Interviewer: The target is the spore protease YyaC from Paenibacillus: MAGSRDCRNGGGPLKTRKEIEALSRQLEVLLPADASKVAFLCIGTDRSTGDSLGPLVGRYLKRRGVPNVIGTLHDPCHAVNLQECLDSLHGKFVIAIDSCLGRSESIGRIDIKEGPLQPGAGVNKELPAAGDVHIKGIVNEGGYMGFFVLQSTRLALVDDMATAIGRAICLALKRKRISALTEVASGIEGRQASEQSNRSTRSH

The starting design is a 75-residue minibinder: SELRREFFTPDLTEEEKAENIALLEEFIGGVQAEMREVVAASDGSPAAARRLRQLRAELRFLRDFLREYLEALAQ

The predicted pose of the binder on its target:
Amino acid sequence: MAGSRDCRNGGGPLKTRKEIEALSRQLEVLLPADASKVAFLCIGTDRSTGDSLGPLVGRYLKRRGVPNVIGTLHDPCHAVNLQECLDSLHGKFVIAIDSCLGRSESIGRIDIKEGPLQPGAGVNKELPAAGDVHIKGIVNEGGYMGFFVLQSTRLALVDDMATAIGRAICLALKRKRISALTEVASGIEGRQASEQSNRSTRSH
Amino acid sequence: SELRREFFTPDLTEEEKAENIALLEEFIGGVQAEMREVVAASDGSPAAARRLRQLRAELRFLRDFLREYLEALAQ
Repeated sequence: MAGSRDCRNGGGPLKTRKEIEALSRQLEVLLPADASKVAFLCIGTDRSTGDSLGPLVGRYLKRRGVPNVIGTLHDPCHAVNLQECLDSLHGKFVIAIDSCLGRSESIGRIDIKEGPLQPGAGVNKELPAAGDVHIKGIVNEGGYMGFFVLQSTRLALVDDMATAIGRAICLALKRKRISALTEVASGIEGRQASEQSNRSTRSH
Repeated sequence: SELRREFFTPDLTEEEKAENIALLEEFIGGVQAEMREVVAASDGSPAAARRLRQLRAELRFLRDFLREYLEALAQ
């Protein structure tokens, strides 16, 4: 009895896929019908590993051709320019993405919630509220030494979380677009049935 | 065209390609399941027939797109 079937499925990635699919469905419900109006505000910098979650998501999204992304490793969205970033997104449905600190048993958890991102990373910041929806990644344990903890946060964890968030976003956008195109295909078939069959929706 | 750009993005990893295939297969399976439900509940009404035609068009679109994608990946 070879266990080759188990090796083929890879064990580990499957659990990550289920979480990503769940996140994508949770996000999809919160997106507007017109996905072209969605923008992503990826908050953070690479000055500490714990604060790099947003920029890493932004890098992922840009590499996948997602439009309306602000905040990357090379062009970060941070406290100094946050208001300017928000102003540039006027009229968009904004998804704000940031890291936070939390309970030790919640490290690695990704939360998606309706409403703006509120400053709560253990400091009193006079920052504007950001987003119509927000995504928070819990990158380390919060408490007395928050600044130190952000600097010592494992980059590999943050990178894995950023990849999961980026993949969930791309899946949610793809689901919206597939649904829209299948509706168009249904409408075209109705018109083609009444006017004679014609394959004018695809060009060779 | 945004969907095609996302699926045909260069430098996708093998995991991302598999994810794209799984997504299209999920939608195909969903359409097929709804077709089975419409047939099971149908008494041959014009509304049921119209819905089945719509679902067949959706299924053809999804299958054609998946075929095109798989052909591109093989090259």

Where do they meet?

Designer: On a mostly helical target surface rich in arginine. The binder's first helix lies against target Lys174, Arg177, Ile178 and Leu181. Its second reaches from target Tyr60, Arg64 and Arg167 across to Arg175 and Arg25, and its third follows the target from Leu181 to Glu189. All structures and binding outcomes here are computed, not measured.

Interviewer: Each variant changes the best binder so far, the reference. What does Thr9Asn + Gln54Glu do?

Designer: It gives a better predicted binder and becomes the reference. In the binder's loop, Thr9 only grazes target Arg63 and Arg64, whereas Asn9 hydrogen-bonds to the Arg63 backbone and rests against Arg64, which binder Leu12 no longer contacts. Position 54 touches target Ser186 either way. The new hydrogen bond plausibly helps, but neither change is tested alone.

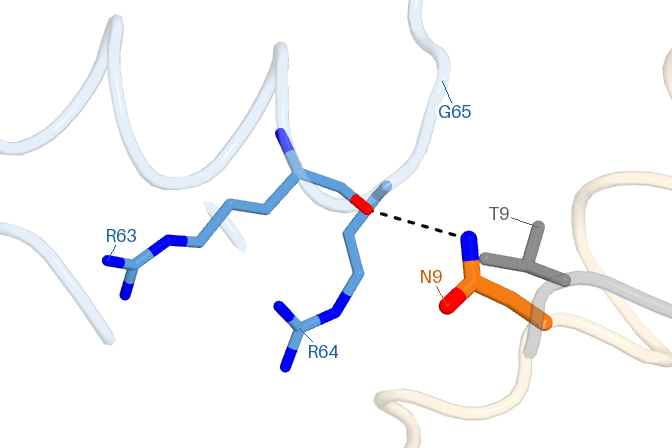
Thr9Asn beside target Arg63 and Arg64, with the old side chain gray, the new one orange and target residues blue. Each close-up shows one of several predicted models, with close polar atoms joined by dashes; only those that persist from model to model count as bonds in the text.

Interviewer: And Glu2Arg + Glu19Tyr?

Designer: That is a far poorer predicted binder, with no reliable placement on the target. In the reference, these glutamates form salt bridges to target Arg177 and Arg167 respectively. Losing both probably weakens attraction to this positive surface.

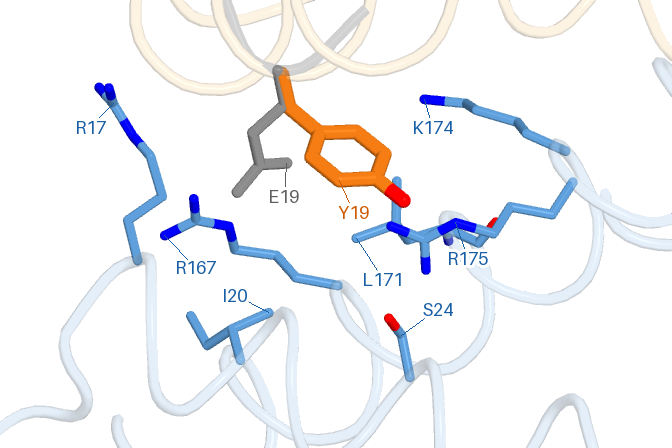
Glu19Tyr overlaid on the reference pose, near target Arg167 and Leu171.

Interviewer: What about Ala72Ser?

Designer: Predicted binding is about the same, so the reference keeps alanine. Neither residue makes a lasting target contact from this spot in the third helix.

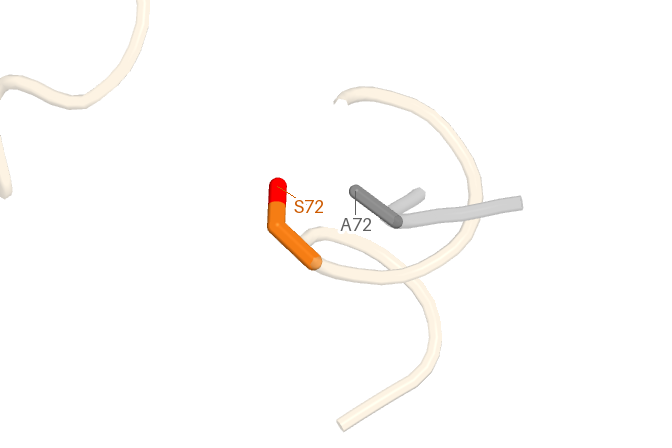
Ala72Ser, with no target residue near enough to draw.

Interviewer: How does Glu16Arg + Glu58Asp fare?

Designer: It comes out a much poorer predicted binder, without a trustworthy pose. Binder Glu16 normally hydrogen-bonds to target Tyr60 and pairs with target Arg64, while Glu58 hydrogen-bonds to target Ser186. Reversing one charge and shortening the other side chain could each contribute.

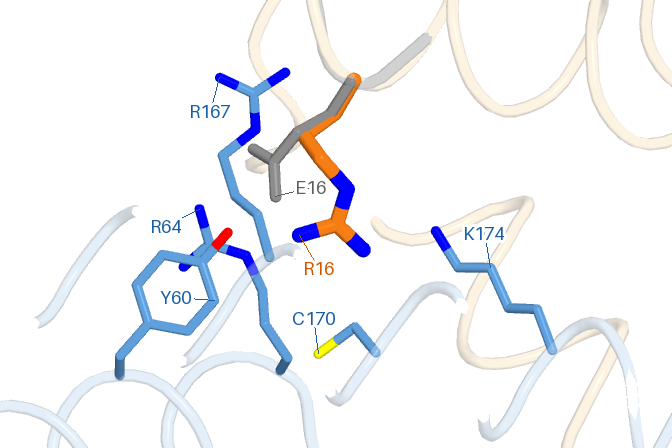
Glu16Arg overlaid on the reference pose, near target Tyr60 and Arg64.

Interviewer: Leu3Phe?

Designer: A poorer predicted binder. From the first helix, Leu3 nestles against target Lys174, Arg177, Ile178 and Leu181. Phenylalanine keeps all but Lys174, suggesting that a flat ring fits less well than branched leucine.

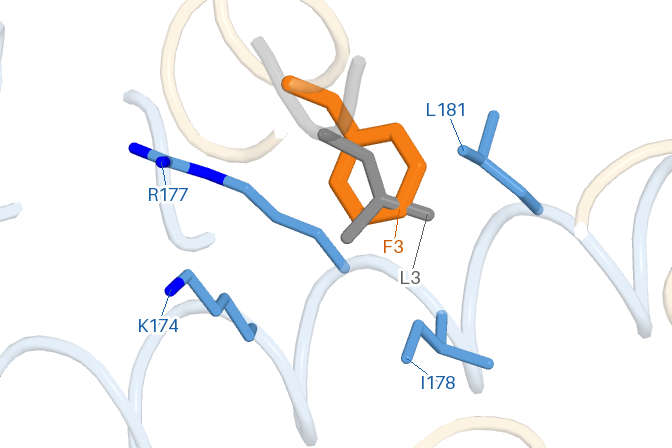
Leu3Phe among target Lys174, Arg177, Ile178 and Leu181.

Interviewer: What happens with Glu16Arg alone?

Designer: It is enough to make a far poorer predicted binder. The bonds to target Tyr60 and Arg64 give way to a positive charge beside Arg64, which likely repels it. Binder Asn9 also loses its hydrogen bond, though Ala57 gains contact with target Ser186. The effect of Glu58Asp alone remains unknown.

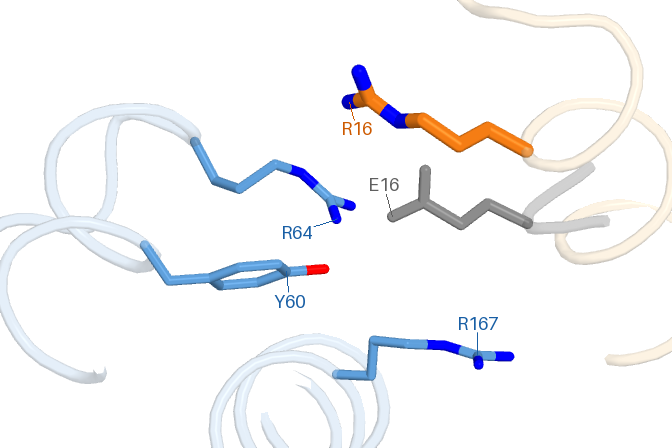
Glu16Arg with target Tyr60, Arg64 and Arg167.

Interviewer: And Glu6His?

Designer: The variant is a much poorer predicted binder. Glu6, in the first helix, lies against target Lys174 and forms a salt bridge with Arg177. Histidine yields no dependable pose, so contacts cannot show what goes amiss.

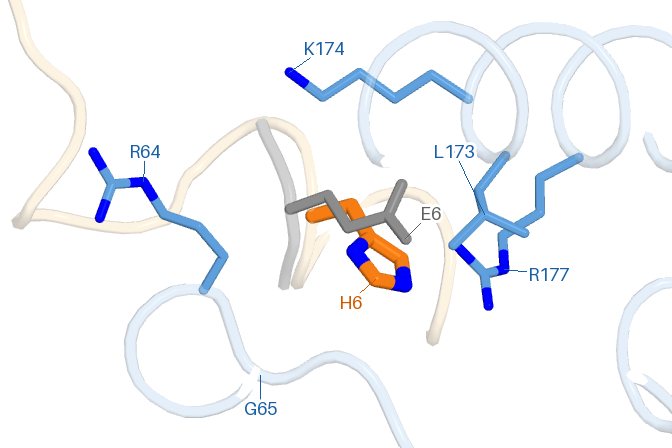
Glu6His overlaid on the reference pose, near target Leu173, Lys174 and Arg177.

Interviewer: What about Glu6Asn?

Designer: Also a poorer predicted binder, though less severely so. The short, polar asparagine only brushes target Arg64 and Lys174. It seems to surrender glutamate's contacts without supplying useful replacements.

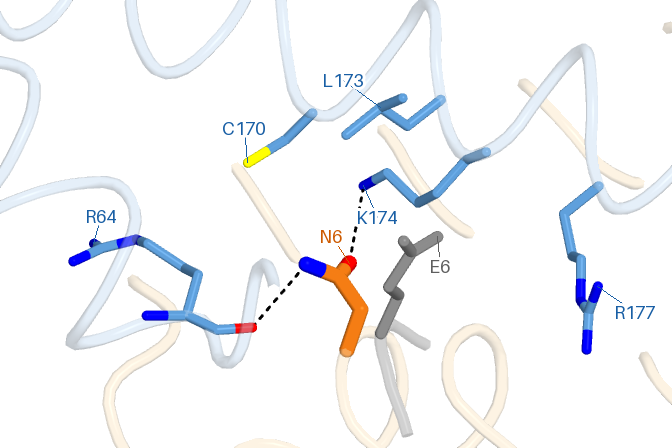
Glu6Asn with target Arg64, Lys174 and Arg177.

Interviewer: In the third helix, what does Glu58Leu + Phe61Ile do?

Designer: The pair makes a poorer predicted binder. Leu58 touches target Thr182 and Ala185 but cannot reproduce glutamate's hydrogen bond to Ser186. Ile61 retains phenylalanine's contacts with target Leu181 and Ala185 but misses Thr182, and binder Leu3 loses Leu181. Either change could be responsible.

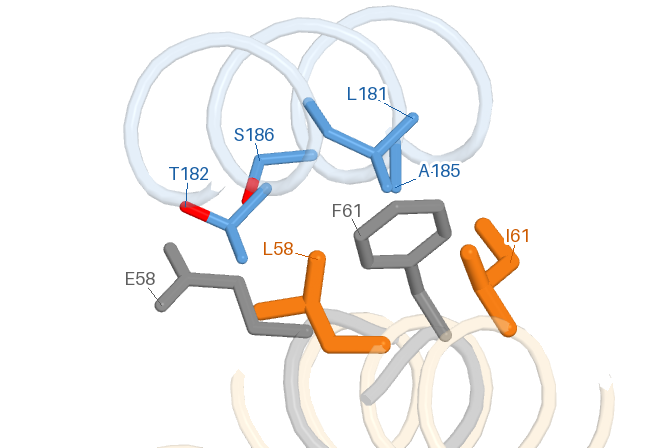
Glu58Leu + Phe61Ile facing target Leu181, Thr182, Ala185 and Ser186.

Interviewer: Glu15Arg?

Designer: A far poorer predicted binder results. Glu15, in the second helix, forms a salt bridge with target Arg167, and arginine puts like charges together there. The disturbance appears to spread: binder Asn9 and Glu16 lose their hydrogen bonds, and Leu3 parts from target Lys174.

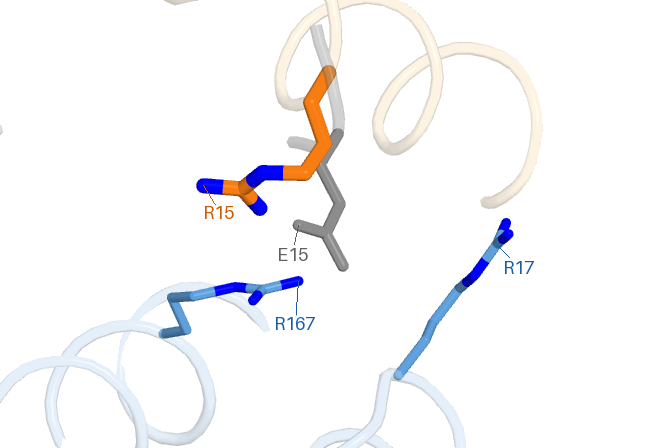
Glu15Arg with target Arg17 and Arg167.

Interviewer: How about Phe27Gln + Leu62Ser?

Designer: Together they give a much poorer predicted binder. Phe27 lies against target Arg175 and Ile178, while glutamine keeps only Ile178. Ser62 scarcely reaches target Thr182, where leucine sits. Binder Leu24 and Ala57 pick up contacts, but these apparently cannot offset replacing two hydrophobic side chains with polar ones.

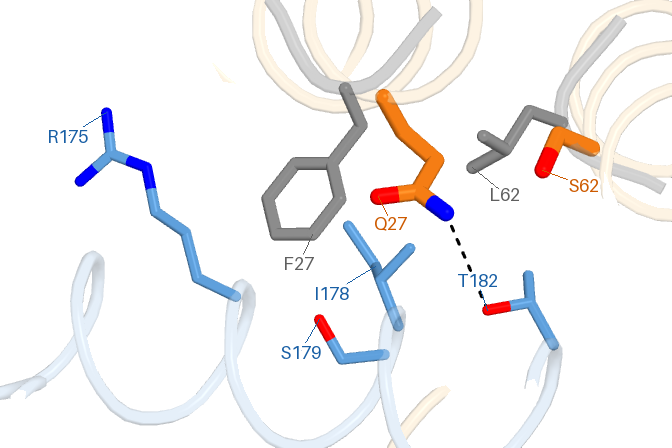
Phe27Gln + Leu62Ser beside target Arg175, Ile178 and Thr182.

Interviewer: What does Asn20Trp do?

Designer: It leaves a far poorer predicted binder. Asn20, in the second helix, hydrogen-bonds to target Lys174. Tryptophan instead presses against Lys174 and Ile178, and the binder shifts. Its Glu19 gains a salt bridge to Lys174, but Leu3 loses both those target residues and Glu2 stops resting against Arg177. The bulky ring probably crowds out its neighbours.

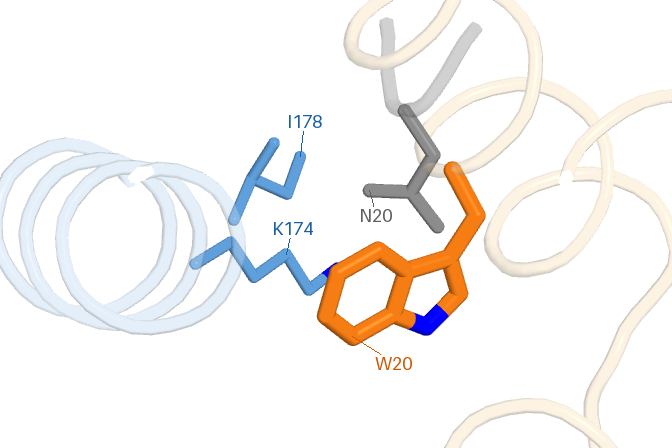
Asn20Trp with target Lys174 and Ile178.

Interviewer: And Glu58His?

Designer: It is an equally good predicted binder, more or less, and the reference stands. Histidine exchanges the hydrogen bond to target Ser186 for one to the Thr182 backbone, while binder Leu3, Ala57 and Phe61 shed some packing. One polar contact may substitute for the other.

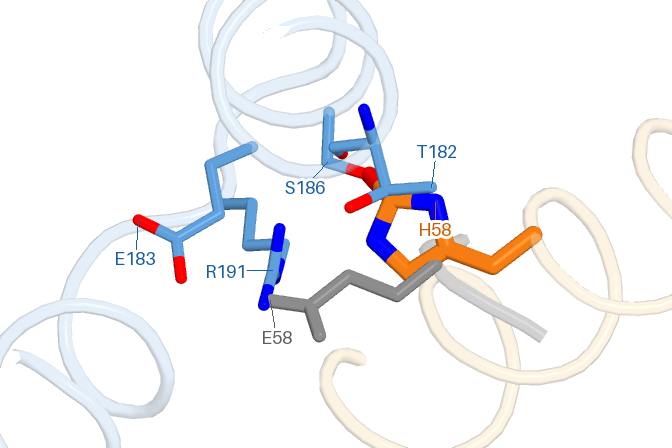
Glu58His near target Thr182 and Ser186.

Interviewer: What about Glu26Arg + Phe27Leu?

Designer: This is a much poorer predicted binder, and its position on the target is uncertain. Binder Glu26, although near target Glu21, bridges target Arg25 and Arg175. Arginine would likely repel both, and leucine offers Arg175 and Ile178 less surface than phenylalanine. The two effects cannot be separated.

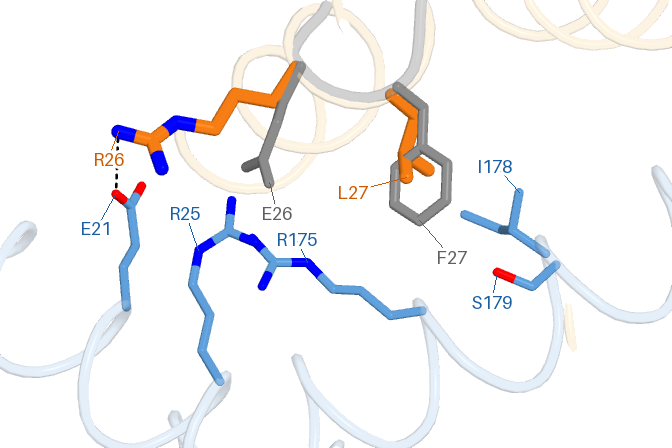
Glu26Arg + Phe27Leu with target Glu21, Arg25, Arg175 and Ile178.

Interviewer: Glu2Lys?

Designer: That makes a poorer predicted binder. Lysine still lies against target Arg177, but a salt bridge becomes a meeting of positive charges, the likely cost.

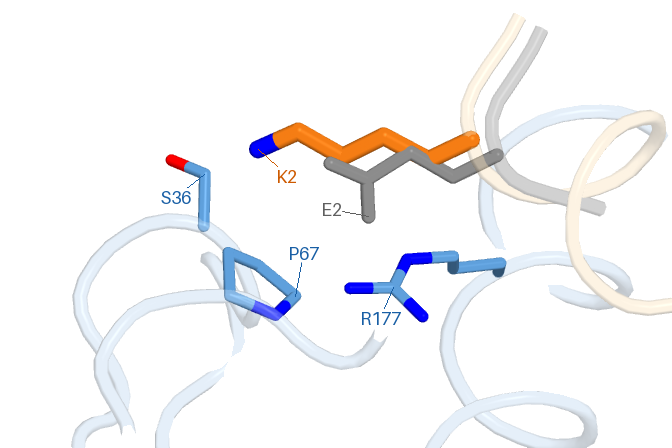
Glu2Lys near target Pro67 and Arg177.

Interviewer: And Glu6Met?

Designer: It is a better predicted binder and becomes the reference. Methionine gives up the salt bridge to target Arg177, keeps contact with Lys174 and reaches Leu173. So that bridge is dispensable. A flexible hydrophobic chain seems to repay its loss with packing, as histidine and asparagine apparently cannot.

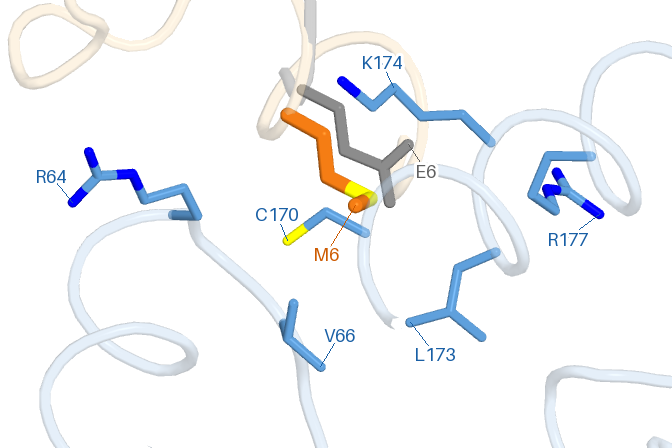
Glu6Met with target Leu173, Lys174 and Arg177.

Interviewer: Which design is best overall?

Designer: The one carrying Glu6Met + Thr9Asn + Gln54Glu, a far better predicted binder than the start, with a confidently modelled interface: SELRRMFFNPDLTEEEKAENIALLEEFIGGVQAEMREVVAASDGSPAAARRLRELRAELRFLRDFLREYLEALAQ

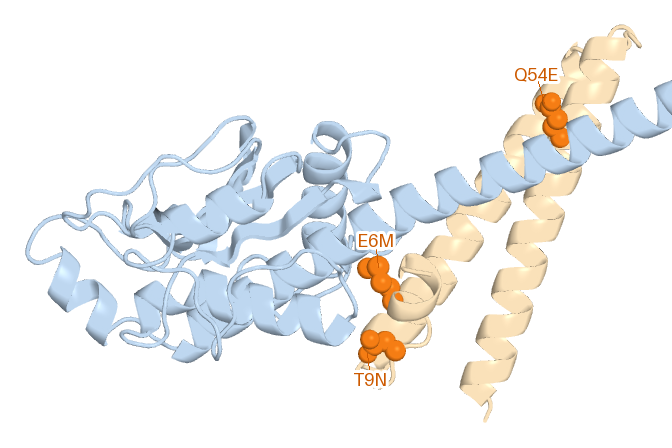
The final complex, with the target pale blue, the binder pale orange and the changed side chains as orange spheres.

Interviewer: What does this target want from a binder?

Designer: The predictions favor acidic side chains along the second helix, facing the target's arginines. The evidence is clearest for binder Glu15 and Glu16, since Glu19 and Glu26 change only in pairs. Glutamate also beats lysine at position 2, although in the final design it rests against target Pro67 instead of Arg177.

They also favor hydrophobic packing along the target from Leu173 to Ala185: binder Leu3 and Met6, and probably Phe27, Phe61 and Leu62. Binder Phe7 and Leu23 contact this stretch too, but are untested. Hydrogen bonds complete the interface, from a compact Asn20, plausibly Asn9, and either glutamate or histidine at 58.

They disfavor positive charges facing the target's arginines, large rings at binder positions 3 and 20, and histidine or asparagine at 6.